The target is an IRS-type PTB domain-containing protein from Asteroidea, possibly just one domain of it.

Target sequence: MGGQQSTNGTDAYKVDIFGDSMRKKFDRGELKVTATHLCFVGAKNNFEWPLGDLKRFGQGKKVFSVELLDHNDILNTREVIFRSKSAQVICEDFREKLAALEESISRPAPETAPMVEAVS

Starting nanobody, numbered sequentially rather than by an antibody scheme: EVQLVESGGGLVQPGGSLRLSCTTSTSISIFRSLGWYRQAPGKQRELVASISSRGSTNYADSMKGRFTISRDNARNTVFLEMNNLTTEDTAVYYCNASLNLARSGPKDYWGQGTQVTVSS

Folding the sequences together gives this model.
Amino acid sequence: MGGQQSTNGTDAYKVDIFGDSMRKKFDRGELKVTATHLCFVGAKNNFEWPLGDLKRFGQGKKVFSVELLDHNDILNTREVIFRSKSAQVICEDFREKLAALEESISRPAPETAPMVEAVS
Amino acid sequence: EVQLVESGGGLVQPGGSLRLSCTTSTSISIFRSLGWYRQAPGKQRELVASISSRGSTNYADSMKGRFTISRDNARNTVFLEMNNLTTEDTAVYYCNASLNLARSGPKDYWGQGTQVTVSS
């Protein structure tokens, strides 16, 4: 069962969220990776980051992490760490959503590959 | 490939108003920044206004109070409302969108431009 539940094509994962120190959990809640955003809903805090605001990501044994382009003042960090038994599944889900986004922005426009001549 | 299509330009008398629209081929919620730039004959392209994924706006000083940027995520559209136009606002106006992808880095997209002409 883990901490995930598939509804409408977006899984939710149970996570602890950490800011600038792994010594003290900042909050506990659910993480979702959507086609466009990384979303955390916690007991006291909600965070939402567009995938386009993330500089890099990483994975450890029970940790998934992202580096933000902008410092988050509430978490007091640019590196957000999620601890979860589902960390590897979360990272796989994130990688898939990121790859899908990358493909959607690199494809030729839907009207045609050579619509170019009609427009320019 | 991301396409940005501007519309709403044209000829207007001084003191008049125009509303520019920029429609994207992808969801605009994926972008870190959406904005409008302009380039008048013989001048360098300059920022007019930008809006972040969270709705934070930034305006060039000379546009404050006259121009308003806004976004409609449901219609994948960003707007520029221009009021109190003068001949100095005559330029080609360009829509811009940018994001950063965690593995492939920054991406930057431009529309073809729409002409705004303010004639006395």

Every structure and outcome here is a computed prediction, and none has been checked by experiment.

The first round made the replacement Arg103→Pro in the binder's CDR3. The arginine had rested on the target's Phe57, close to the like charge of its Arg95. The replacement strengthened the predicted interaction, and this design became the current lead. The pose shifted, and the proline packed on the target's helix at Leu98, Ala99 and Glu102. The binder's Ser29 and Ser53 gained hydrogen bonds to the backbone of target Gly52, while its Arg32 lost salt bridges to Asp53 and Asp70. Removing a repulsive charge and stiffening the loop may both have helped.

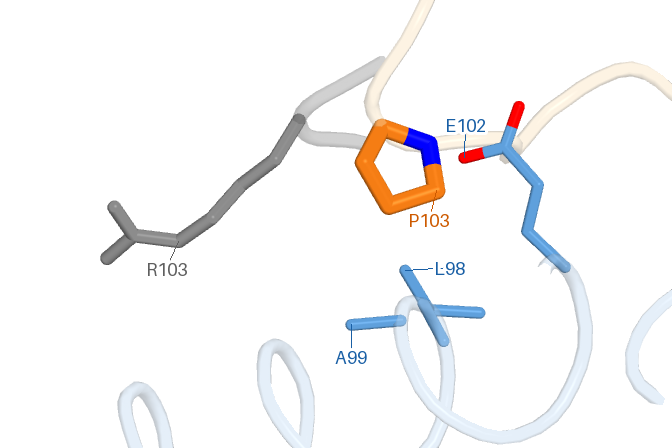
Arg103→Pro beside target Leu98, Ala99 and Glu102, with the old binder laid onto the new pose, the old side chain gray, the new one orange and target residues blue. Dashes in these pictures mark polar contacts in a single prediction; the description keeps to bonds found in a majority of the models.

Next came Asn100→Leu, also in CDR3, where the asparagine had hydrogen-bonded to the backbone of target Leu54 and Lys55. The prediction came out better, and the leucine was kept. The pose moved again, with the leucine lying against Lys55, while the binder's Arg32 left target Leu69 and its Ser53 lost the bond to Gly52. The asparagine's hydrogen bonds were evidently dispensable, perhaps because a nonpolar side chain costs less to bury.

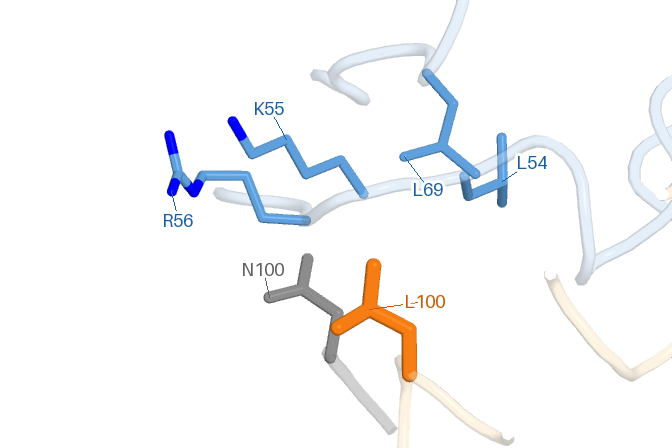
Asn100→Leu with target Leu54, Lys55, Arg56 and Leu69.

The third round tried Ile30→Met in CDR1, where the isoleucine packed on the target's Thr36 and Leu101. Binding was expected to be far weaker than the current lead's, so the isoleucine stayed. The methionine still touched target Leu101 but exchanged Thr36 for Ile105, and the binder's Ser53 regained its bond to Gly52. A compact, branched side chain may fit here better than a long, flexible one, though the contacts hardly account for so large a drop.

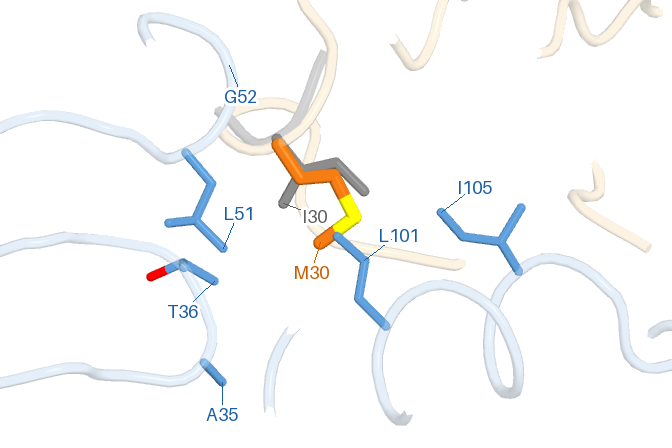
Ile30→Met among target Thr36, Leu51, Leu101 and Ile105.

Asp108→Phe changed a CDR3 residue that had no steady contact with the target. It made the modelled interaction much weaker and was dropped. The phenylalanine found no steady partner either, yet the pose shifted and a few contacts formed elsewhere, including a backbone hydrogen bond from the binder's Val2 to target Ser104. None of this explained the loss. The aspartate may have helped to shape the loop from its base.

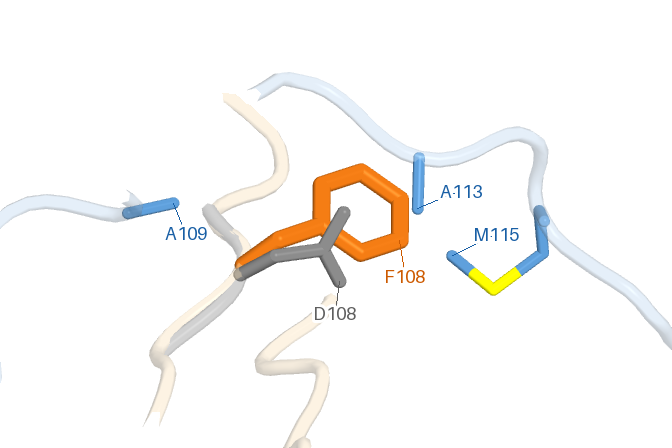
Asp108→Phe with target Ala109, Ala113 and Met115, the old binder laid onto the new pose.

Round five paired Ser29→Val in CDR1 with Ser53→His in CDR2. The binder's Ser29 had made a backbone hydrogen bond to target Gly52, and its Ser53 had packed on Gly52 and Asp53, hydrogen-bonding to the latter. The prediction showed essentially no difference, and neither replacement was kept. The valine preserved the backbone bond and added packing on target Pro50, while the histidine reached Leu69 and hydrogen-bonded to Asp70 instead of Asp53. The binder's Arg54, however, lost its packing on Asp53, so gains and losses may have cancelled.

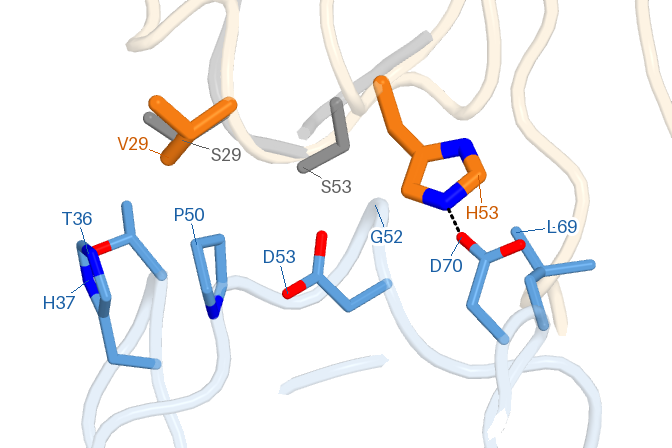
Ser29→Val and Ser53→His with target Pro50, Gly52, Asp53, Leu69 and Asp70.

Pro103→Glu then revisited the CDR3 proline that sat on the target's Leu98, Ala99 and Glu102. This variant was expected to bind far more weakly than the current lead, and the proline remained. The glutamate touched Ala99 and made a backbone hydrogen bond to Glu102, but no longer packed on Leu98. Since arginine had also done worse than proline, simply reversing the charge was not enough. The position seemed to suit a small, rigid, nonpolar residue.

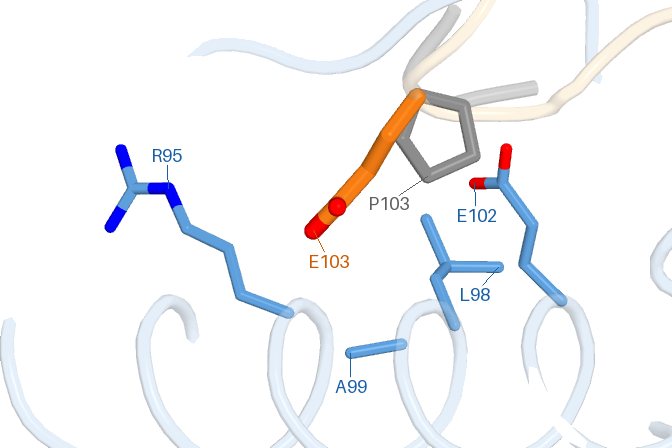
Pro103→Glu near target Arg95, Leu98, Ala99 and Glu102.

The seventh round made Arg54→Glu in CDR2. The arginine had lain against the target's Asp53 and Asp70, forming a salt bridge with Asp70. Relative to the current lead, the replacement weakened the predicted interaction and was set aside. The glutamate stayed against both aspartates, putting a negative charge where a positive one had been complementary. Repulsion and the lost salt bridge were the likely causes.

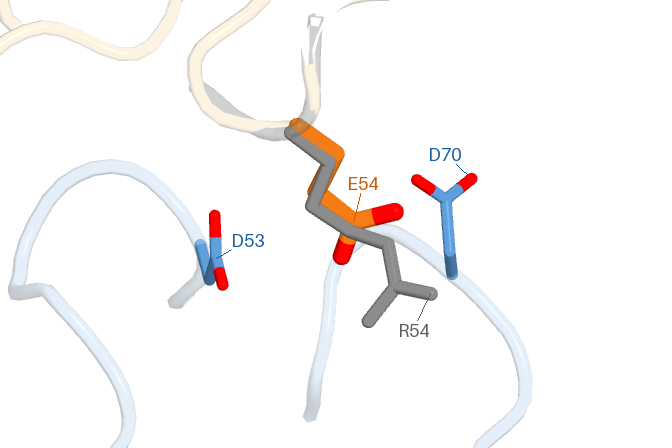
Arg54→Glu facing target Asp53 and Asp70.

Round eight combined Ser53→Val in CDR2 with Leu101→Phe and Ser104→Val in CDR3. The binder's Ser53 had packed on target Gly52 and Asp53, with a hydrogen bond to the aspartate. Its Leu101 had sat among target Leu54, Lys55, Phe94 and Leu98, and its Ser104 had hydrogen-bonded to Glu102. The computed result was better, and all three passed into the current lead.

In a shifted pose, the phenylalanine kept the leucine's neighbours and also reached target Leu51, Arg56 and Phe57, filling a largely hydrophobic pocket between strand and helix. The binder's Val104 lay on the helix at Leu98, Glu102 and Ile105, and its Val53 added Pro50. Its Arg32 recovered the salt bridge to Asp70, although Arg54 lost its packing there and Leu100 left Lys55. Fuller nonpolar packing probably drove the gain, but no single replacement could be credited.

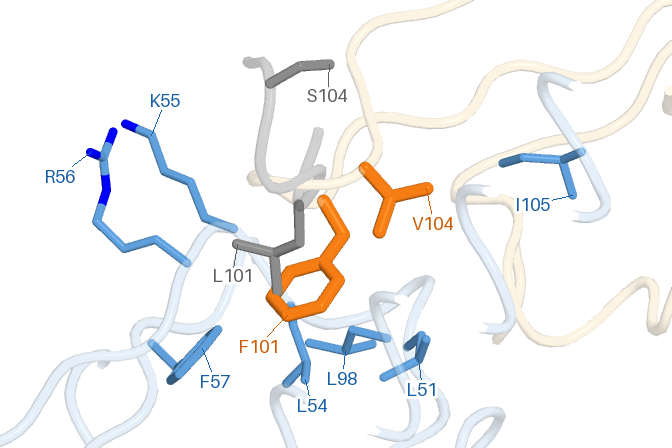
Leu101→Phe and Ser104→Val with target Leu51, Leu54, Phe57, Leu98 and Ile105.

Tyr109→Phe removed the hydroxyl from a CDR3 residue that only grazed the target's Ile105. Predicted binding was on par with the current lead's, and the tyrosine was retained. The phenylalanine did pack on Ile105, but this peripheral contact seemed to add little, and the hydroxyl appeared to matter just as little.

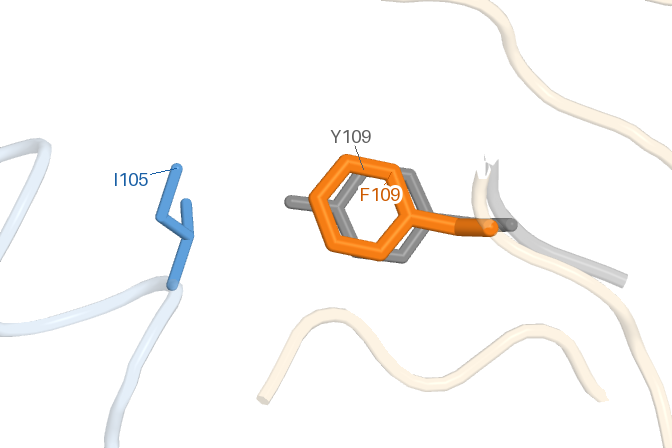
Tyr109→Phe beside target Ile105.

The tenth round brought two CDR3 replacements, Val104→Leu and Lys107→Arg. The valine had packed on target Leu98, Glu102 and Ile105, whereas the lysine had no steady contact. Together they strengthened the modelled interaction, and both were carried forward. The leucine settled on the target's Leu101 and Glu102, and the arginine just brushed its Ser106. In CDR1, Ser29 gained a backbone hydrogen bond to target Leu51, while Ile30 gave up Thr36 and Leu101. The longer leucine may have seated the binder better against the helix, but its effect could not be separated from the arginine's.

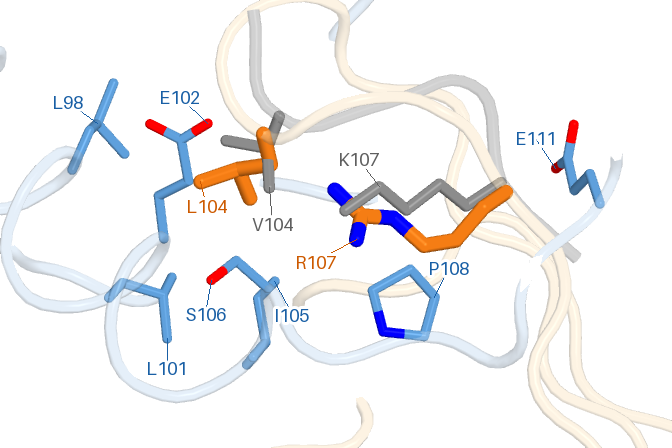
Val104→Leu and Lys107→Arg with target Leu98, Leu101, Glu102, Ile105 and Ser106.

Ser29→Thr, Phe101→Leu and Leu104→Val were then tried together. The serine had made backbone hydrogen bonds to target Leu51 and Gly52, the phenylalanine had filled the pocket, and the leucine had rested on the target's Leu101 and Glu102. The prediction was far worse, and the current lead stood. The threonine touched target His37 but lost the bond to Leu51, the smaller residue at binder position 101 missed Phe57 and Phe94, and the valine resumed its earlier contacts. A new salt bridge from the binder's Arg107 to Glu102 did not compensate. An underfilled pocket was a plausible cause, though any of the three could have contributed.

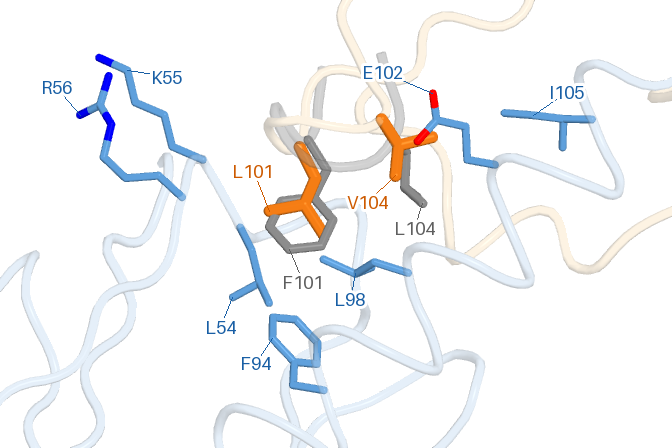
Phe101→Leu and Leu104→Val with target Leu54, Phe94, Leu98, Glu102 and Ile105.

Round twelve made Ile30→Pro in CDR1, where the isoleucine by now packed on target Leu51. Binding was expected to be much weaker than the current lead's, and the replacement was discarded. The variant could not be placed reliably on the target, so there were no contacts to read. Proline restricts the backbone and might have disturbed the hydrogen bonds of neighbouring Ser29. With methionine also having fared badly, the position appeared particular about shape.

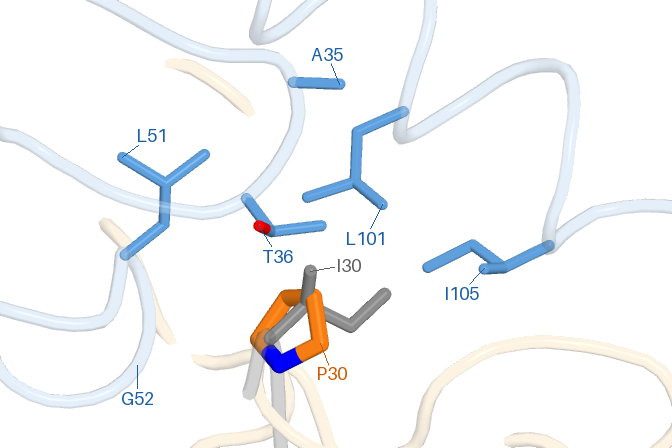
Ile30→Pro with target Thr36, Leu51, Gly52 and Leu101.

Phe101→Leu and Pro103→Arg restored two starting residues in CDR3. The phenylalanine had occupied the pocket, and the proline had packed next to it on target Phe57 and Leu98. The pair greatly weakened the predicted interaction and was not kept. No dependable pose emerged. Shrinking the pocket residue while freeing the loop and returning a positive charge near target Arg95 could have been responsible, in unknown proportions.

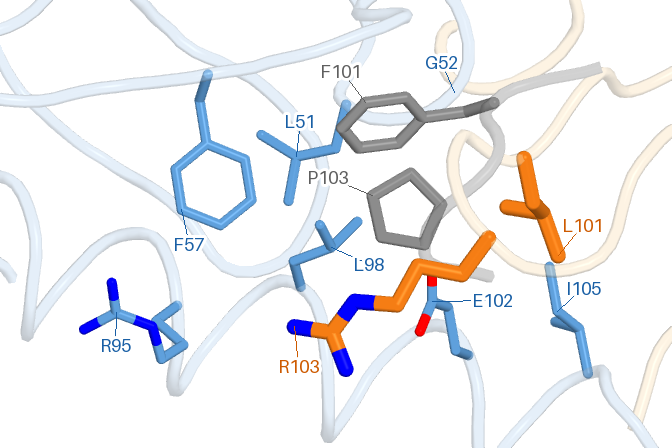
Phe101→Leu and Pro103→Arg with target Leu51, Phe57, Arg95, Leu98 and Glu102.

Arg107→Ser shortened a CDR3 side chain that had only lightly touched the target's Ser106. The computed outcome was far worse, so the arginine stayed. The binding mode became uncertain, which so slight a contact could not explain. Earlier leads had carried lysine here, so a long, positive side chain may have supported the loop or complemented nearby acidic residues on the target.

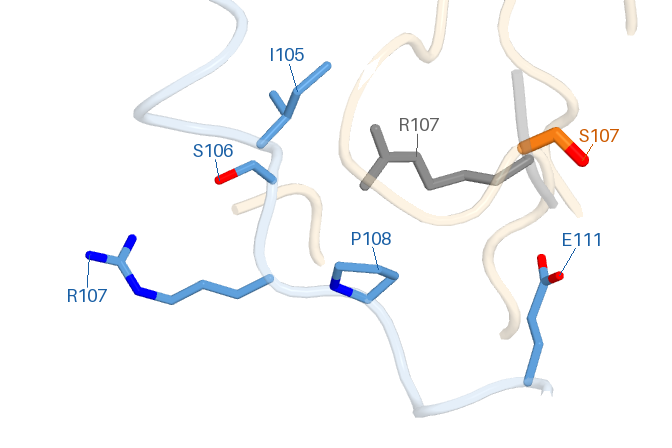
Arg107→Ser near target Ile105, Ser106 and Glu111, the variant laid onto the earlier design's pose.

The fifteenth round combined Ile30→Leu in CDR1 with Leu100→Glu and Phe101→Tyr in CDR3. The old residues had packed on target Leu51, on Leu69 and in the pocket, respectively. This variant was expected to bind far more weakly than the current lead and was dropped. It gave no trustworthy pose. A charge against Leu69, a hydroxyl in the hydrophobic pocket and altered branching at binder position 30 were all possible liabilities.

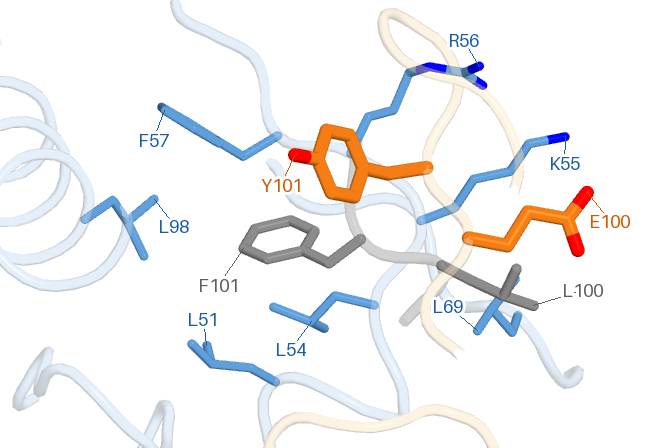
Leu100→Glu and Phe101→Tyr with target Leu51, Phe57, Leu69 and Leu98, the variant laid onto the earlier design's pose.

Arg54→Glu was then tried again, in a setting where this CDR2 arginine packed on the target's Asp53 and formed its salt bridge there. The replacement made the modelled interaction much weaker, and the arginine was retained. This time no convincing placement was found. As before, the likeliest reason was a negative charge facing the target's acidic patch.

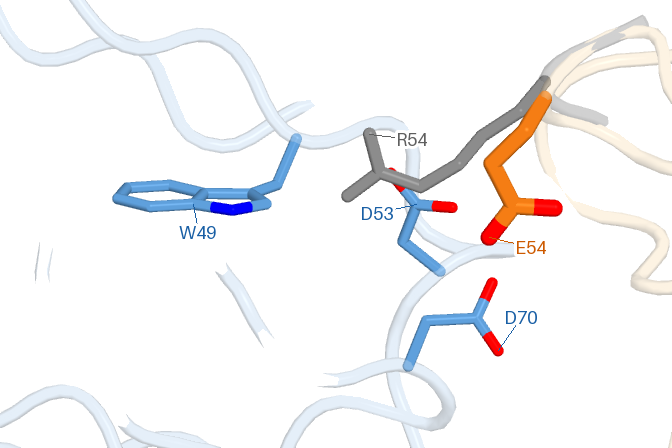
Arg54→Glu with target Trp49, Asp53 and Asp70, the variant laid onto the earlier design's pose.

Round seventeen made Phe101→Asp and Pro103→Tyr in CDR3, replacing the ring in the pocket and the proline on target Phe57 and Leu98. The prediction was far worse, and neither was kept. The pose shifted, leaving the aspartate without the pocket contacts and near the like charge of target Glu102, while the tyrosine lay on Arg95. The binder's Ser29 lost its bond to Leu51, and its Arg32 lost a salt bridge to Asp53. The cost of burying a carboxylate probably kept the aspartate out of the pocket, although the tyrosine may have shared the blame.

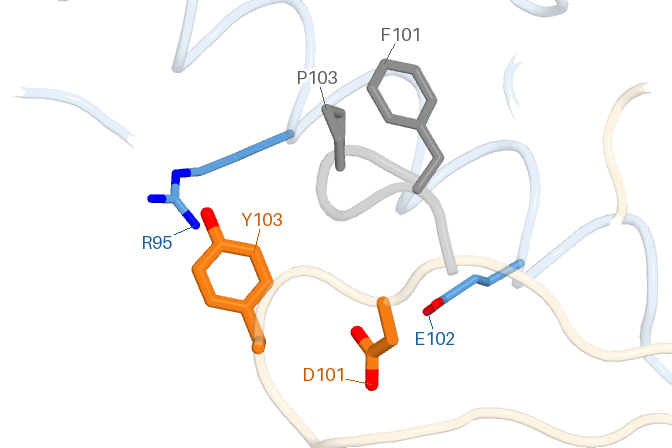
Phe101→Asp and Pro103→Tyr with target Arg95 and Glu102, the old binder laid onto the new pose.

The best design overall was the one from round ten, carrying Ser53→Val, Asn100→Leu, Leu101→Phe, Arg103→Pro, Ser104→Leu and Lys107→Arg. It was predicted to bind far better than the starting nanobody, and its interface was modelled with confidence.

Final sequence: EVQLVESGGGLVQPGGSLRLSCTTSTSISIFRSLGWYRQAPGKQRELVASISVRGSTNYADSMKGRFTISRDNARNTVFLEMNNLTTEDTAVYYCNASLLFAPLGPRDYWGQGTQVTVSS

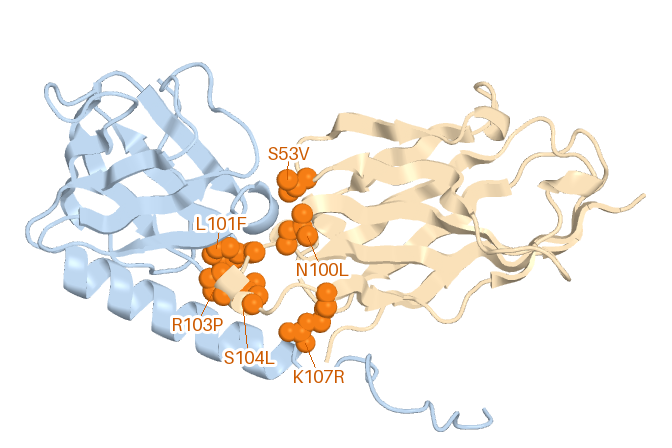
The whole final complex, with the target pale blue, the binder pale orange and the side chains that differ from the start shown as orange spheres.

Against this target, the predictions favored a nonpolar CDR3 centred on phenylalanine at binder position 101, in the pocket lined by target Leu51, Leu54, Phe57, Phe94 and Leu98. Around it they favored leucine at 100 against target Leu69, a rigid proline at 103 on Phe57 and Leu98, and leucine at 104 on the helix. The binder's Ile30 on Leu51 and Val53 on Pro50 extended this packing, while the backbones of its Ser29 and Ala102 hydrogen-bonded to those of target Leu51, Gly52 and Lys55. The target's Asp53 and Asp70 called for positive partners, supplied by the binder's Arg32 and Arg54.

On the binder, the predictions argued against a negative charge at 54, a charged residue at 103, and methionine or proline at 30. Smaller or more polar residues at 101 also fared badly, though only in combination with other replacements. Arg107 and Asp108 were best left alone despite making little or no contact, whereas position 109 accepted tyrosine or phenylalanine about equally.